The binder covers a surface of a MaoC-like domain-containing protein from Hyphomicrobiales where an exposed β-strand runs beside a helix. The strand offers backbone hydrogen bonds, and the helix presents a mix of hydrophobic and charged side chains.

Target sequence: MHESDIAAFVALSGDDYEAHTDAEVMASSSFGGIIAHGALLVGYMSAAGTKAIRLARERGNDCTPVALGYDRLRFVAPVFPGDELKVTYEVKSVDMERRRSLADVVITNQSGTTVAVAEHVMKWLPK

Starting design, a 94-residue minibinder: DDDLEEKLREVEERIRKRLEENPDPDSNVFVFIYDKDTKELRIRVFFLDGNEQTEVFEEVVNGIEDKEAARRFAEELVRLLGPGGDVIVLFIIV

The two are predicted to dock like this:
């Protein structure tokens, strides 16, 4: 996670809350510095989902994927500039009748601390 | 278990050599595909630089008893390798 990534998300989203923008205020906070938006982490979860889509296509699935959402999304620890993130995307189930897949998505930092969790719900529309 | 630990060390060494050939990508992508019928774990590693993805490693590990053993193998492999930068790990059961 680079400081420039946080700044780009501020510019993109308009979410300029001081926890993400004001280093002086945050230096005196219990966090000790600027933190990334929780919503920015969902972008990393989405990128992992794209890899899962590409793998499915490689294996012969030519359905059109549509992300329905994230269930039980939680941000459980702060992310600081300089943190190295690991996104683990594990497909738990596939409901062929409803054409849905459910995946566990977990983000951990370089220390192995879980920073975000969710279940990713994807629908697979026929071409 | 002793055979599995030896396989882990051998795979780790082969992947490490490939990672050293291309140090410091923007991120590493690890794909683990476990086939519960054949008890095979397929391992694929990619470098990701911007939107460009390059496959740098592929190997199949045989004799993985179940999905929990496959998950443990994958987790320990990524932990031992300790790649710098961001990491994406995709784990699929087929």
């Amino acid at each position: 996670m680079h400081e420039s990534d946080i700044a780009a998300f501020v510019a993109l989203s308009g979410d300029d809350y001081e926890a993400h923008t004001d280093a002086e205020v945050m230096a005196s906070s219990s966090f000790g510095g600027i933190i990334a938006h929780g919503a920015l982490l969902v972008g990393y979860m989405s990128a992992a989902g794209t890899k899962a889509i590409r793998l499915a296509r490689e294996r012969g699935n030519d359905c059109t994927p549509v992300a329905l959402g994230y269930d039980r999304l939680r941000f459980v620890a702060p992310v600081f500039p300089g943190d190295e993130l690991k996104v683990t995307y594990e497909v738990k189930s596939v409901d062929m009748e409803r054409r849905r897949s459910l995946a566990d998505v977990v983000i951990t930092n370089q220390s192995g601390t879980t920073v975000a969790v969710a279940e990713h719900v994807m629908k697979w529309l026929p071409k | 278990d002793d055979d599995l630990e030896e396989k882990l060390r051998e795979v780790e060494e082969r992947i490490r050599k490939r990672l050293e050939e291309n140090p410091d990508p923007d991120s590493n992508v690890f794909v683990f595909i476990y086939d519960k019928d054949t008890k095979e774990l397929r391992i694929r590693v990619f470098f990701l630089d911007g939107n460009e993805q390059t496959e740098v490693f592929e190997e199949v590990v045989n004799g993985i008893e179940d999905k929990e053993a496959a998950r443990r193998f994958a987790e320990e492999l990524v932990r031992l390798l300790g790649p710098g930068g961001d990491v994406i790990v995709l784990f699929i059961i087929v």

The binder's fourth strand pairs with the target's strand at Leu85, Val87, Tyr89 and Val91, while its sheet lies against the target's helix from Ala48 to Arg59. Every structure and every effect on binding here is a computational prediction, and none is measured. Each variant makes its swaps in the parent, the best binder design up to that point.

The first variant changes leucine 90 to proline and phenylalanine 91 to histidine. Leu90 rests on the target's Lys51, Ala52, Leu55 and Tyr89, and Phe91 pairs through its backbone with target Tyr89 and Val91. Predicted binding is worse than the parent's, and no reliable complex emerges. Proline lacks an amide hydrogen and distorts strands, making it the likelier cause.

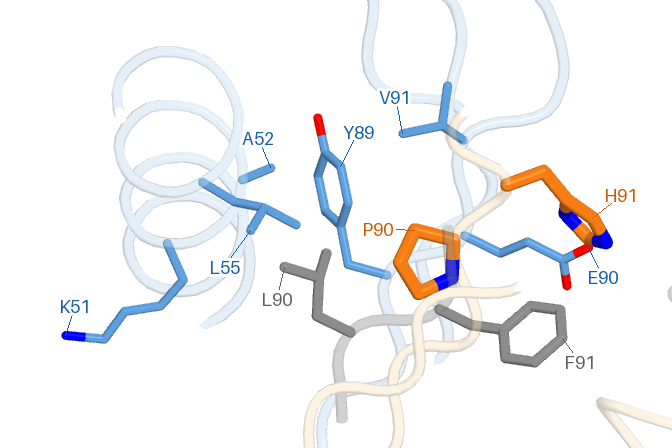
Leucine 90 to proline and phenylalanine 91 to histidine, laid onto the parent's pose near target Leu55 and Tyr89, with old side chains gray, new ones orange and target residues blue. Throughout, dashed lines are the polar contacts of just the one model drawn; the text counts only contacts that most of the models share.

Glycine 85 to tyrosine comes with valine 94 to glutamate. Gly85 makes a backbone hydrogen bond to the target's Glu84, and Val94 grazes target Arg59. Modelled affinity stays at the parent's level. Tyr85 loses the hydrogen bond while Glu94 gains a salt bridge to Arg59, so the effects may cancel. Neither swap is kept.

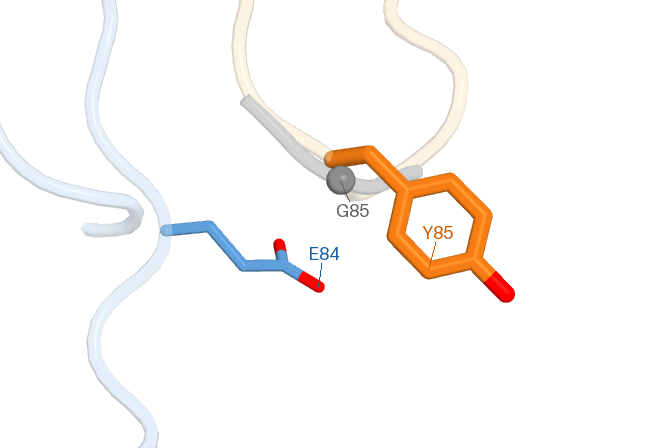
Glycine 85 to tyrosine, beside target Glu84.

Next are arginine 71 to lysine and valine 89 to asparagine. Arg71, on the binder's second helix, forms a salt bridge with the target's Glu90. Val89 pairs with the target strand and lies against its Lys86 and Thr88. The result is a worse predicted binder whose placement is uncertain. Lysine keeps the charge, whereas asparagine favors strands much less than valine and may loosen the pairing.

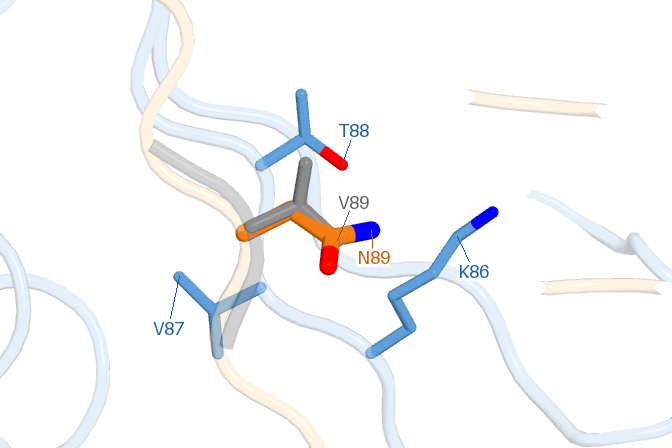
Valine 89 to asparagine, with target Lys86, Val87 and Thr88.

Another variant combines valine 78 to aspartate with isoleucine 92 to phenylalanine. Val78 only brushes the target's Lys86, and Ile92 sits on target Leu55 and Val91. Computed affinity holds, and the parent stays. Asp78 forms a salt bridge with Lys86 and Phe92 also reaches target Ala52, but the binder's Ile33 leaves Leu55, perhaps offsetting the gains.

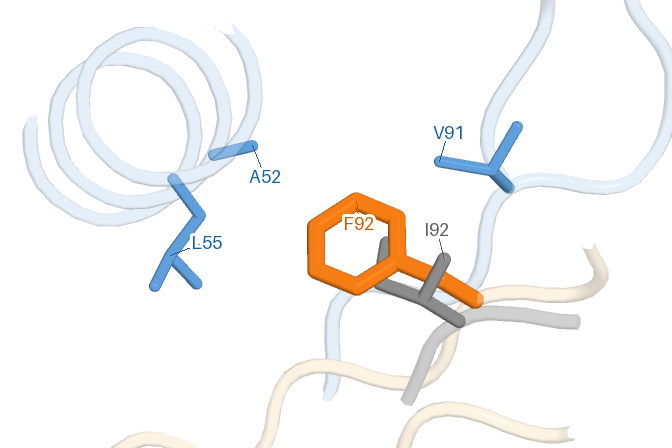
Isoleucine 92 to phenylalanine, with target Ala52, Leu55 and Val91.

Valine 87 to threonine and phenylalanine 91 to isoleucine both fall in the paired strand, where the old side chains lie against the target's Lys86 and Glu90, respectively. This variant is predicted to bind better and becomes the parent. Both positions keep their contacts, while the binder's Arg71 settles against Glu90 and its Ile88 against target Lys51. Both new residues are β-branched, meaning forked next to the backbone, which may steady the strand.

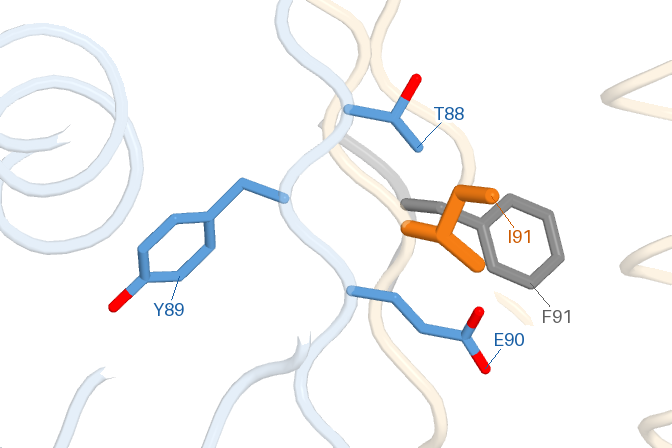
Phenylalanine 91 to isoleucine, with target Thr88, Tyr89 and Glu90.

Glutamine 53 to tryptophan is tried with leucine 90 to phenylalanine. In this parent, Gln53 skims the target's Lys51, and Leu90 fits against target Lys51, Ala52 and Tyr89. Predicted affinity falls sharply, and the binder has no dependable position. Either ring could crowd the target helix, especially Phe90 in the middle of the interface.

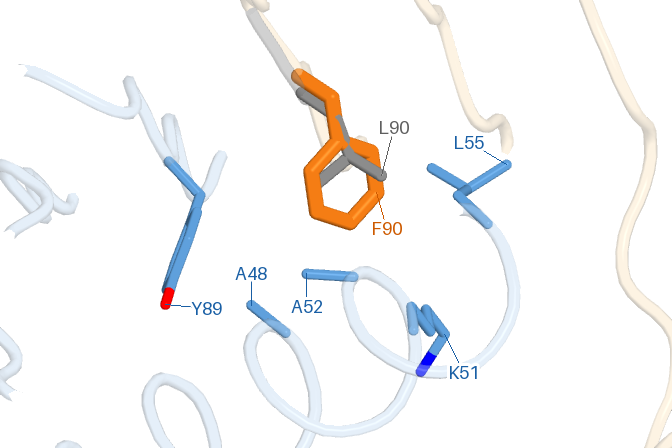
Leucine 90 to phenylalanine, among target Ala48, Lys51, Ala52, Leu55 and Tyr89.

Leucine 90 to isoleucine, at that same site, accompanies isoleucine 93 to tyrosine, where the old residue hardly meets the target's Val91. These make for a better predicted binder, and both carry forward. Ile90 adds contact with target Ala48 and Leu55, and Tyr93 lies against target Glu90 and hydrogen bonds to it. Together they apparently outweigh the packing lost by the binder's Ile33 on Leu55 and Ile92 on Val91.

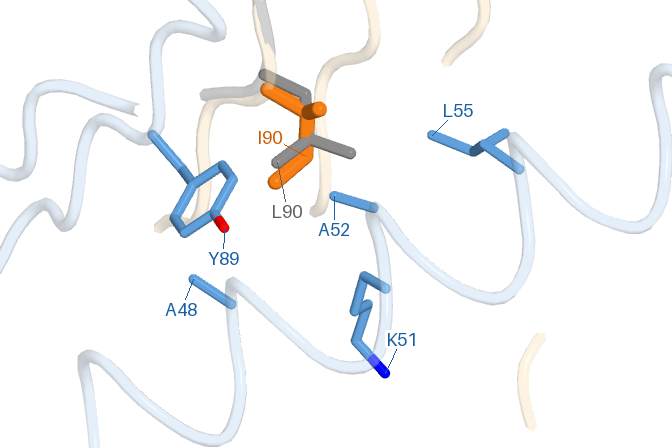
Leucine 90 to isoleucine, among target Ala48, Lys51, Ala52, Leu55 and Tyr89.

The next variant takes valine 78 to tryptophan, valine 89 to threonine and valine 94 to tyrosine. Val78 grazes the target's Lys86, Val89 covers Lys86 and Thr88, and Val94 leans on target Arg59. Computed affinity drops steeply, leaving no trustworthy pose. Threonine keeps valine's shape but adds polarity, which may suit position 89 poorly, although the large rings could equally be responsible.

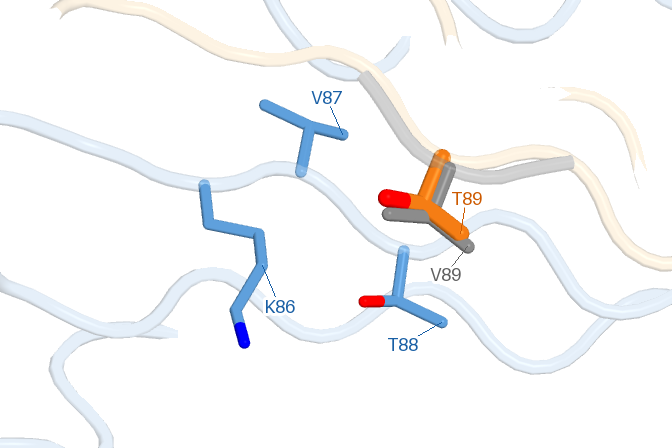
Valine 89 to threonine, with target Lys86, Val87 and Thr88.

Aspartate 86 to tyrosine, isoleucine 88 to valine and valine 89 to phenylalanine come together. Asp86 hydrogen bonds to the backbone of the target's Leu85, Ile88 contacts target Ala48 and Lys51, and Val89 sits in the strand pairing. Predicted binding is far worse, with no convincing complex. Removing the carboxylate, trimming position 88 and enlarging position 89 could each disturb this stretch.

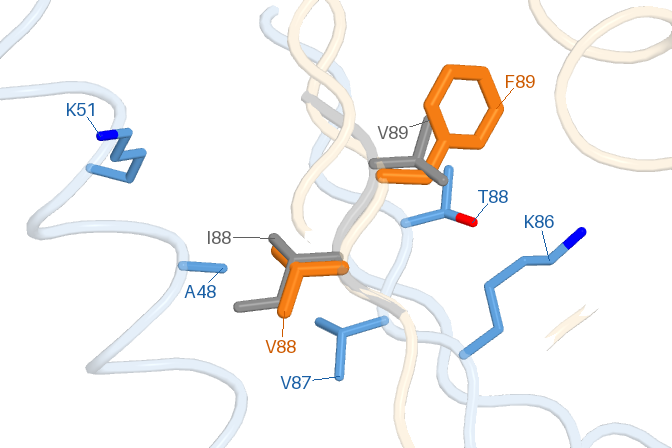
Valine 89 to phenylalanine and isoleucine 88 to valine, with target Ala48, Lys51, Lys86 and Thr88.

Isoleucine 33 to glutamine is paired with glycine 84 to tyrosine. Ile33 rests on the target's Arg59, and Gly84 lightly touches target Glu84. Modelled affinity declines from the parent's. Gln33 scarcely reaches Arg59, and Tyr84 finds no lasting partner. The binder's Gly85 also loses its bond to Glu84 and its Ile88 slips off target Lys51, suggesting that replacing the flexible glycine reshapes the loop.

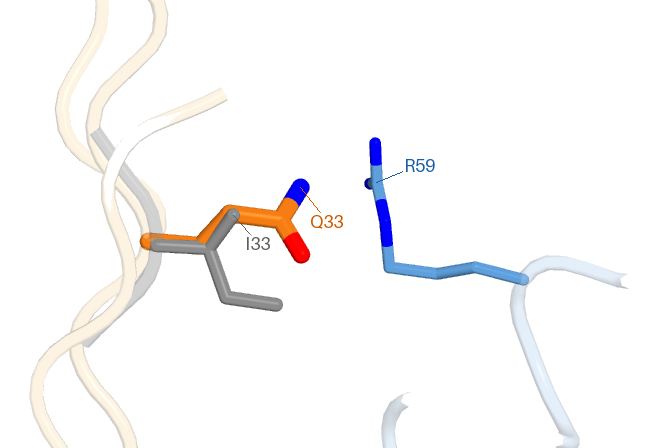
Isoleucine 33 to glutamine, beside target Arg59.

Glutamate 75 to leucine comes with isoleucine 92 to glutamate. Glu75 has no regular target contact, and Ile92 lies on the target's Leu55. The outcome is a better predicted binder, which becomes the parent. Glu92 forms a salt bridge with target Arg59 and packs against Val91, while Leu75 just reaches target Thr88. The charge pair is the likelier source of the gain, which comes despite the binder's Val29 leaving target Lys51 and its Ile90 leaving Ala52.

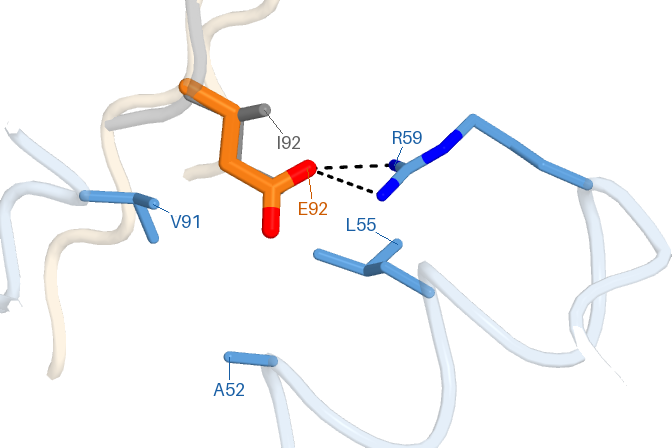
Isoleucine 92 to glutamate, with target Ala52, Leu55, Arg59 and Val91.

Glycine 85 to tyrosine returns, now with aspartate 86 to tryptophan. The old residues hydrogen bond to the target's Glu84 and Leu85, respectively. Predicted affinity decreases greatly. Both bonds disappear, and new packing, including Trp86 on target Tyr44 and Val87, does not compensate. Since Tyr85 was tolerated in an earlier pairing, suspicion falls mainly on the loss of Asp86.

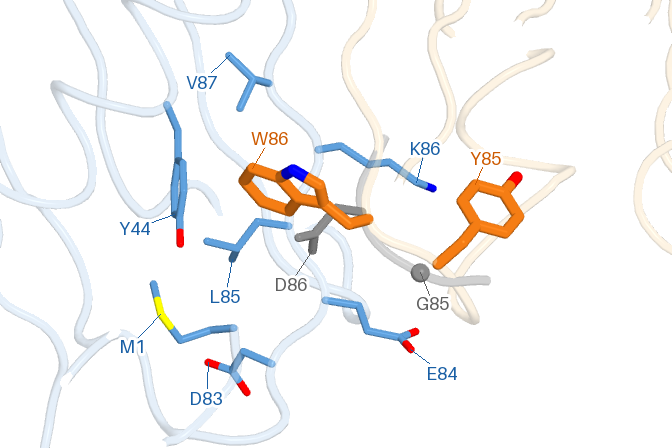
Aspartate 86 to tryptophan and glycine 85 to tyrosine, near target Tyr44, Glu84, Leu85 and Val87.

Valine 78 to glutamate is combined with aspartate 86 to leucine. Val78 is marginally in contact with the target's Lys86, and Asp86 holds the backbone of target Leu85. The variant is computed to bind far worse and lacks a reliable pose. An acid at position 78 was tolerated before, so the likelier problem is that leucine's side chain cannot hydrogen bond.

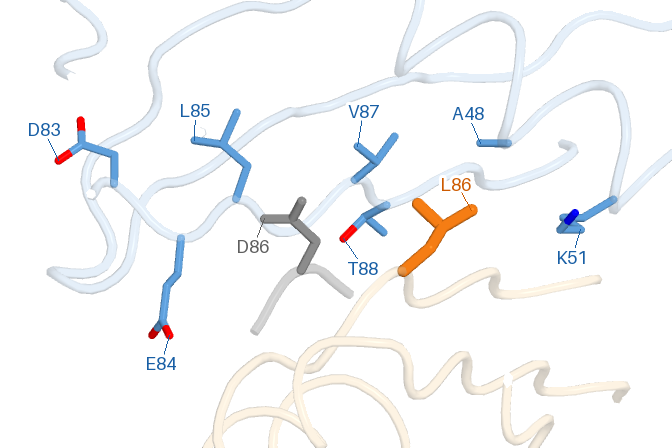
Aspartate 86 to leucine, laid onto the parent's pose near target Glu84, Leu85 and Val87.

Isoleucine 33 to valine and tyrosine 93 to phenylalanine each remove a small group. Ile33 now only brushes the target's Arg59, while Tyr93 packs against and hydrogen bonds to target Glu90. Predicted affinity is reduced. Val33 keeps its faint contact and Phe93 keeps its packing, but the hydrogen bond is gone, which points to the tyrosine hydroxyl.

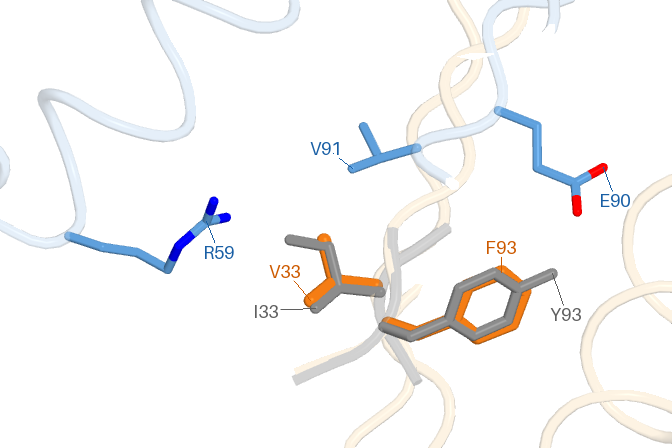
Tyrosine 93 to phenylalanine and isoleucine 33 to valine, with target Arg59, Glu90 and Val91.

Lysine 17 to glutamate, glutamine 53 to glutamate and arginine 72 to glutamate make the binder more acidic. Of the old residues, only Gln53 reaches the target, grazing its Lys51. These swaps make for a better predicted binder and all pass into the parent. Glu53 forms a salt bridge with Lys51, and the binder's Val29 and Phe46 close against that lysine too. This probably explains the gain, though Glu17 and Glu72, still without steady contacts, may help through overall charge.

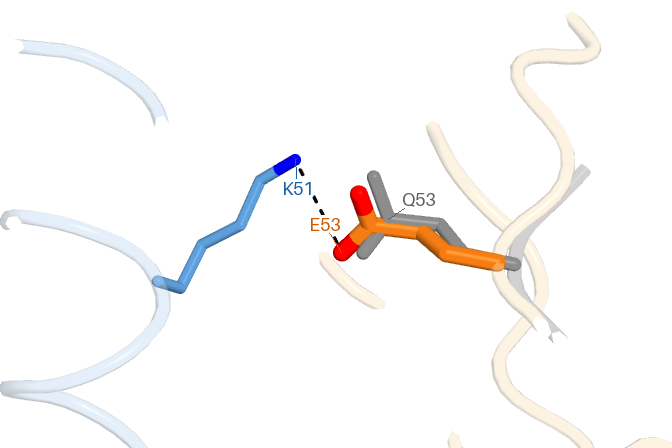
Glutamine 53 to glutamate, beside target Lys51.

Valine 29 to isoleucine is tried with isoleucine 33 to valine. Val29 lies against the target's Lys51, and Ile33 skims target Arg59. Computed affinity is essentially unchanged, so the parent stays. Ile29 makes the same contact, and Val33 drifts out of reach at no apparent cost. That supports attributing the earlier decline to Phe93.

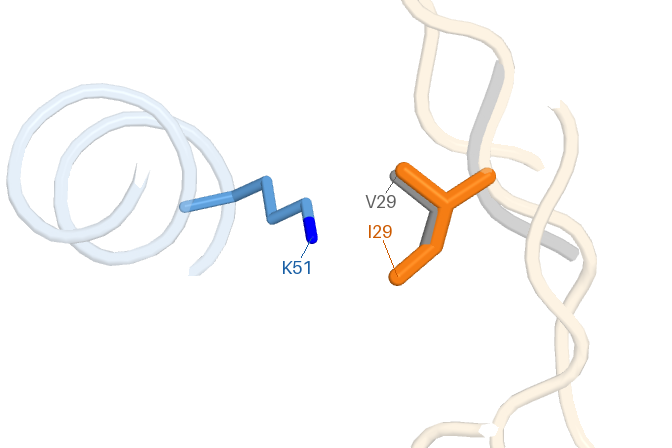
Valine 29 to isoleucine, beside target Lys51.

Valine 31 to glutamine comes with aspartate 86 to arginine. Val31 sits on the target's Leu55, and Asp86 bonds to the backbone of target Leu85. Predicted binding is worse. Gln31 still meets Leu55, but Arg86 trades the hydrogen bond for contact with target Tyr44. The binder's Ile90 regains target Ala52, while its Phe46 and Glu53 stop packing on Lys51. Losing the aspartate's bond again seems the likeliest cause.

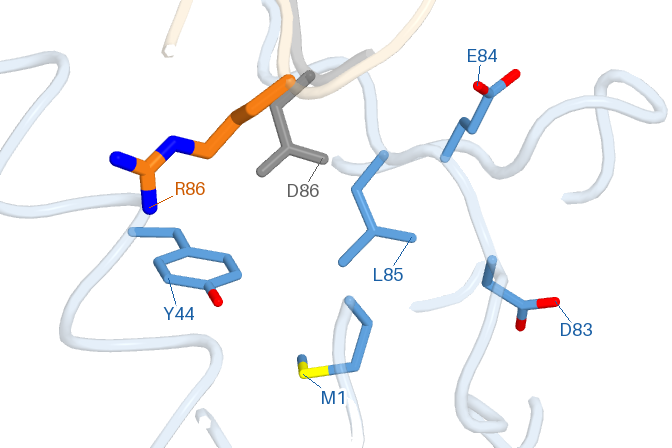
Aspartate 86 to arginine, near target Tyr44, Glu84 and Leu85.

The best design overall carries Glu17, Glu53, Glu72, Leu75, Thr87, Ile90, Ile91, Glu92 and Tyr93. It is predicted to bind far better than the starting design, with a confidently modelled interface.

Final design: DDDLEEKLREVEERIRERLEENPDPDSNVFVFIYDKDTKELRIRVFFLDGNEETEVFEEVVNGIEDKEAAREFALELVRLLGPGGDTIVIIEYV

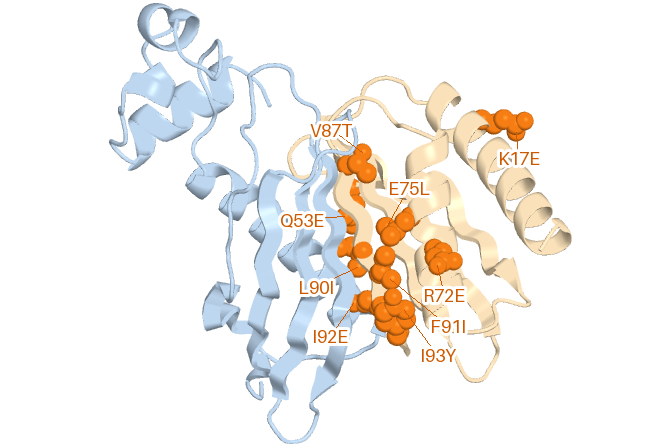
The whole final complex, with the target pale blue, the binder pale orange and side chains that differ from the start as orange spheres.

The predictions favor a binder that extends the target's sheet, pairing with its Leu85 to Val91 through β-branched residues: Thr87, Val89 and Ile91. On the strand's other face, Ile88 and Ile90 supply aliphatic packing against the target helix, helped by the binder's Val31 on target Leu55. At the strand's entrance, Asp86 is worth keeping for its bond to the target backbone, since every variant replacing it fares worse.

Around this core, the predictions favor complementary polar groups: Glu53 for the target's Lys51, Glu92 for its Arg59, Arg44 for its Glu58, and Arg71 with the Tyr93 hydroxyl for its Glu90. Binder positions 29 and 33 appear to tolerate modest aliphatic changes. The swaps to avoid are proline or phenylalanine at position 90, polar or aromatic residues at 89, and bulky residues at 84 or 86, bearing in mind that each was tested only alongside other changes.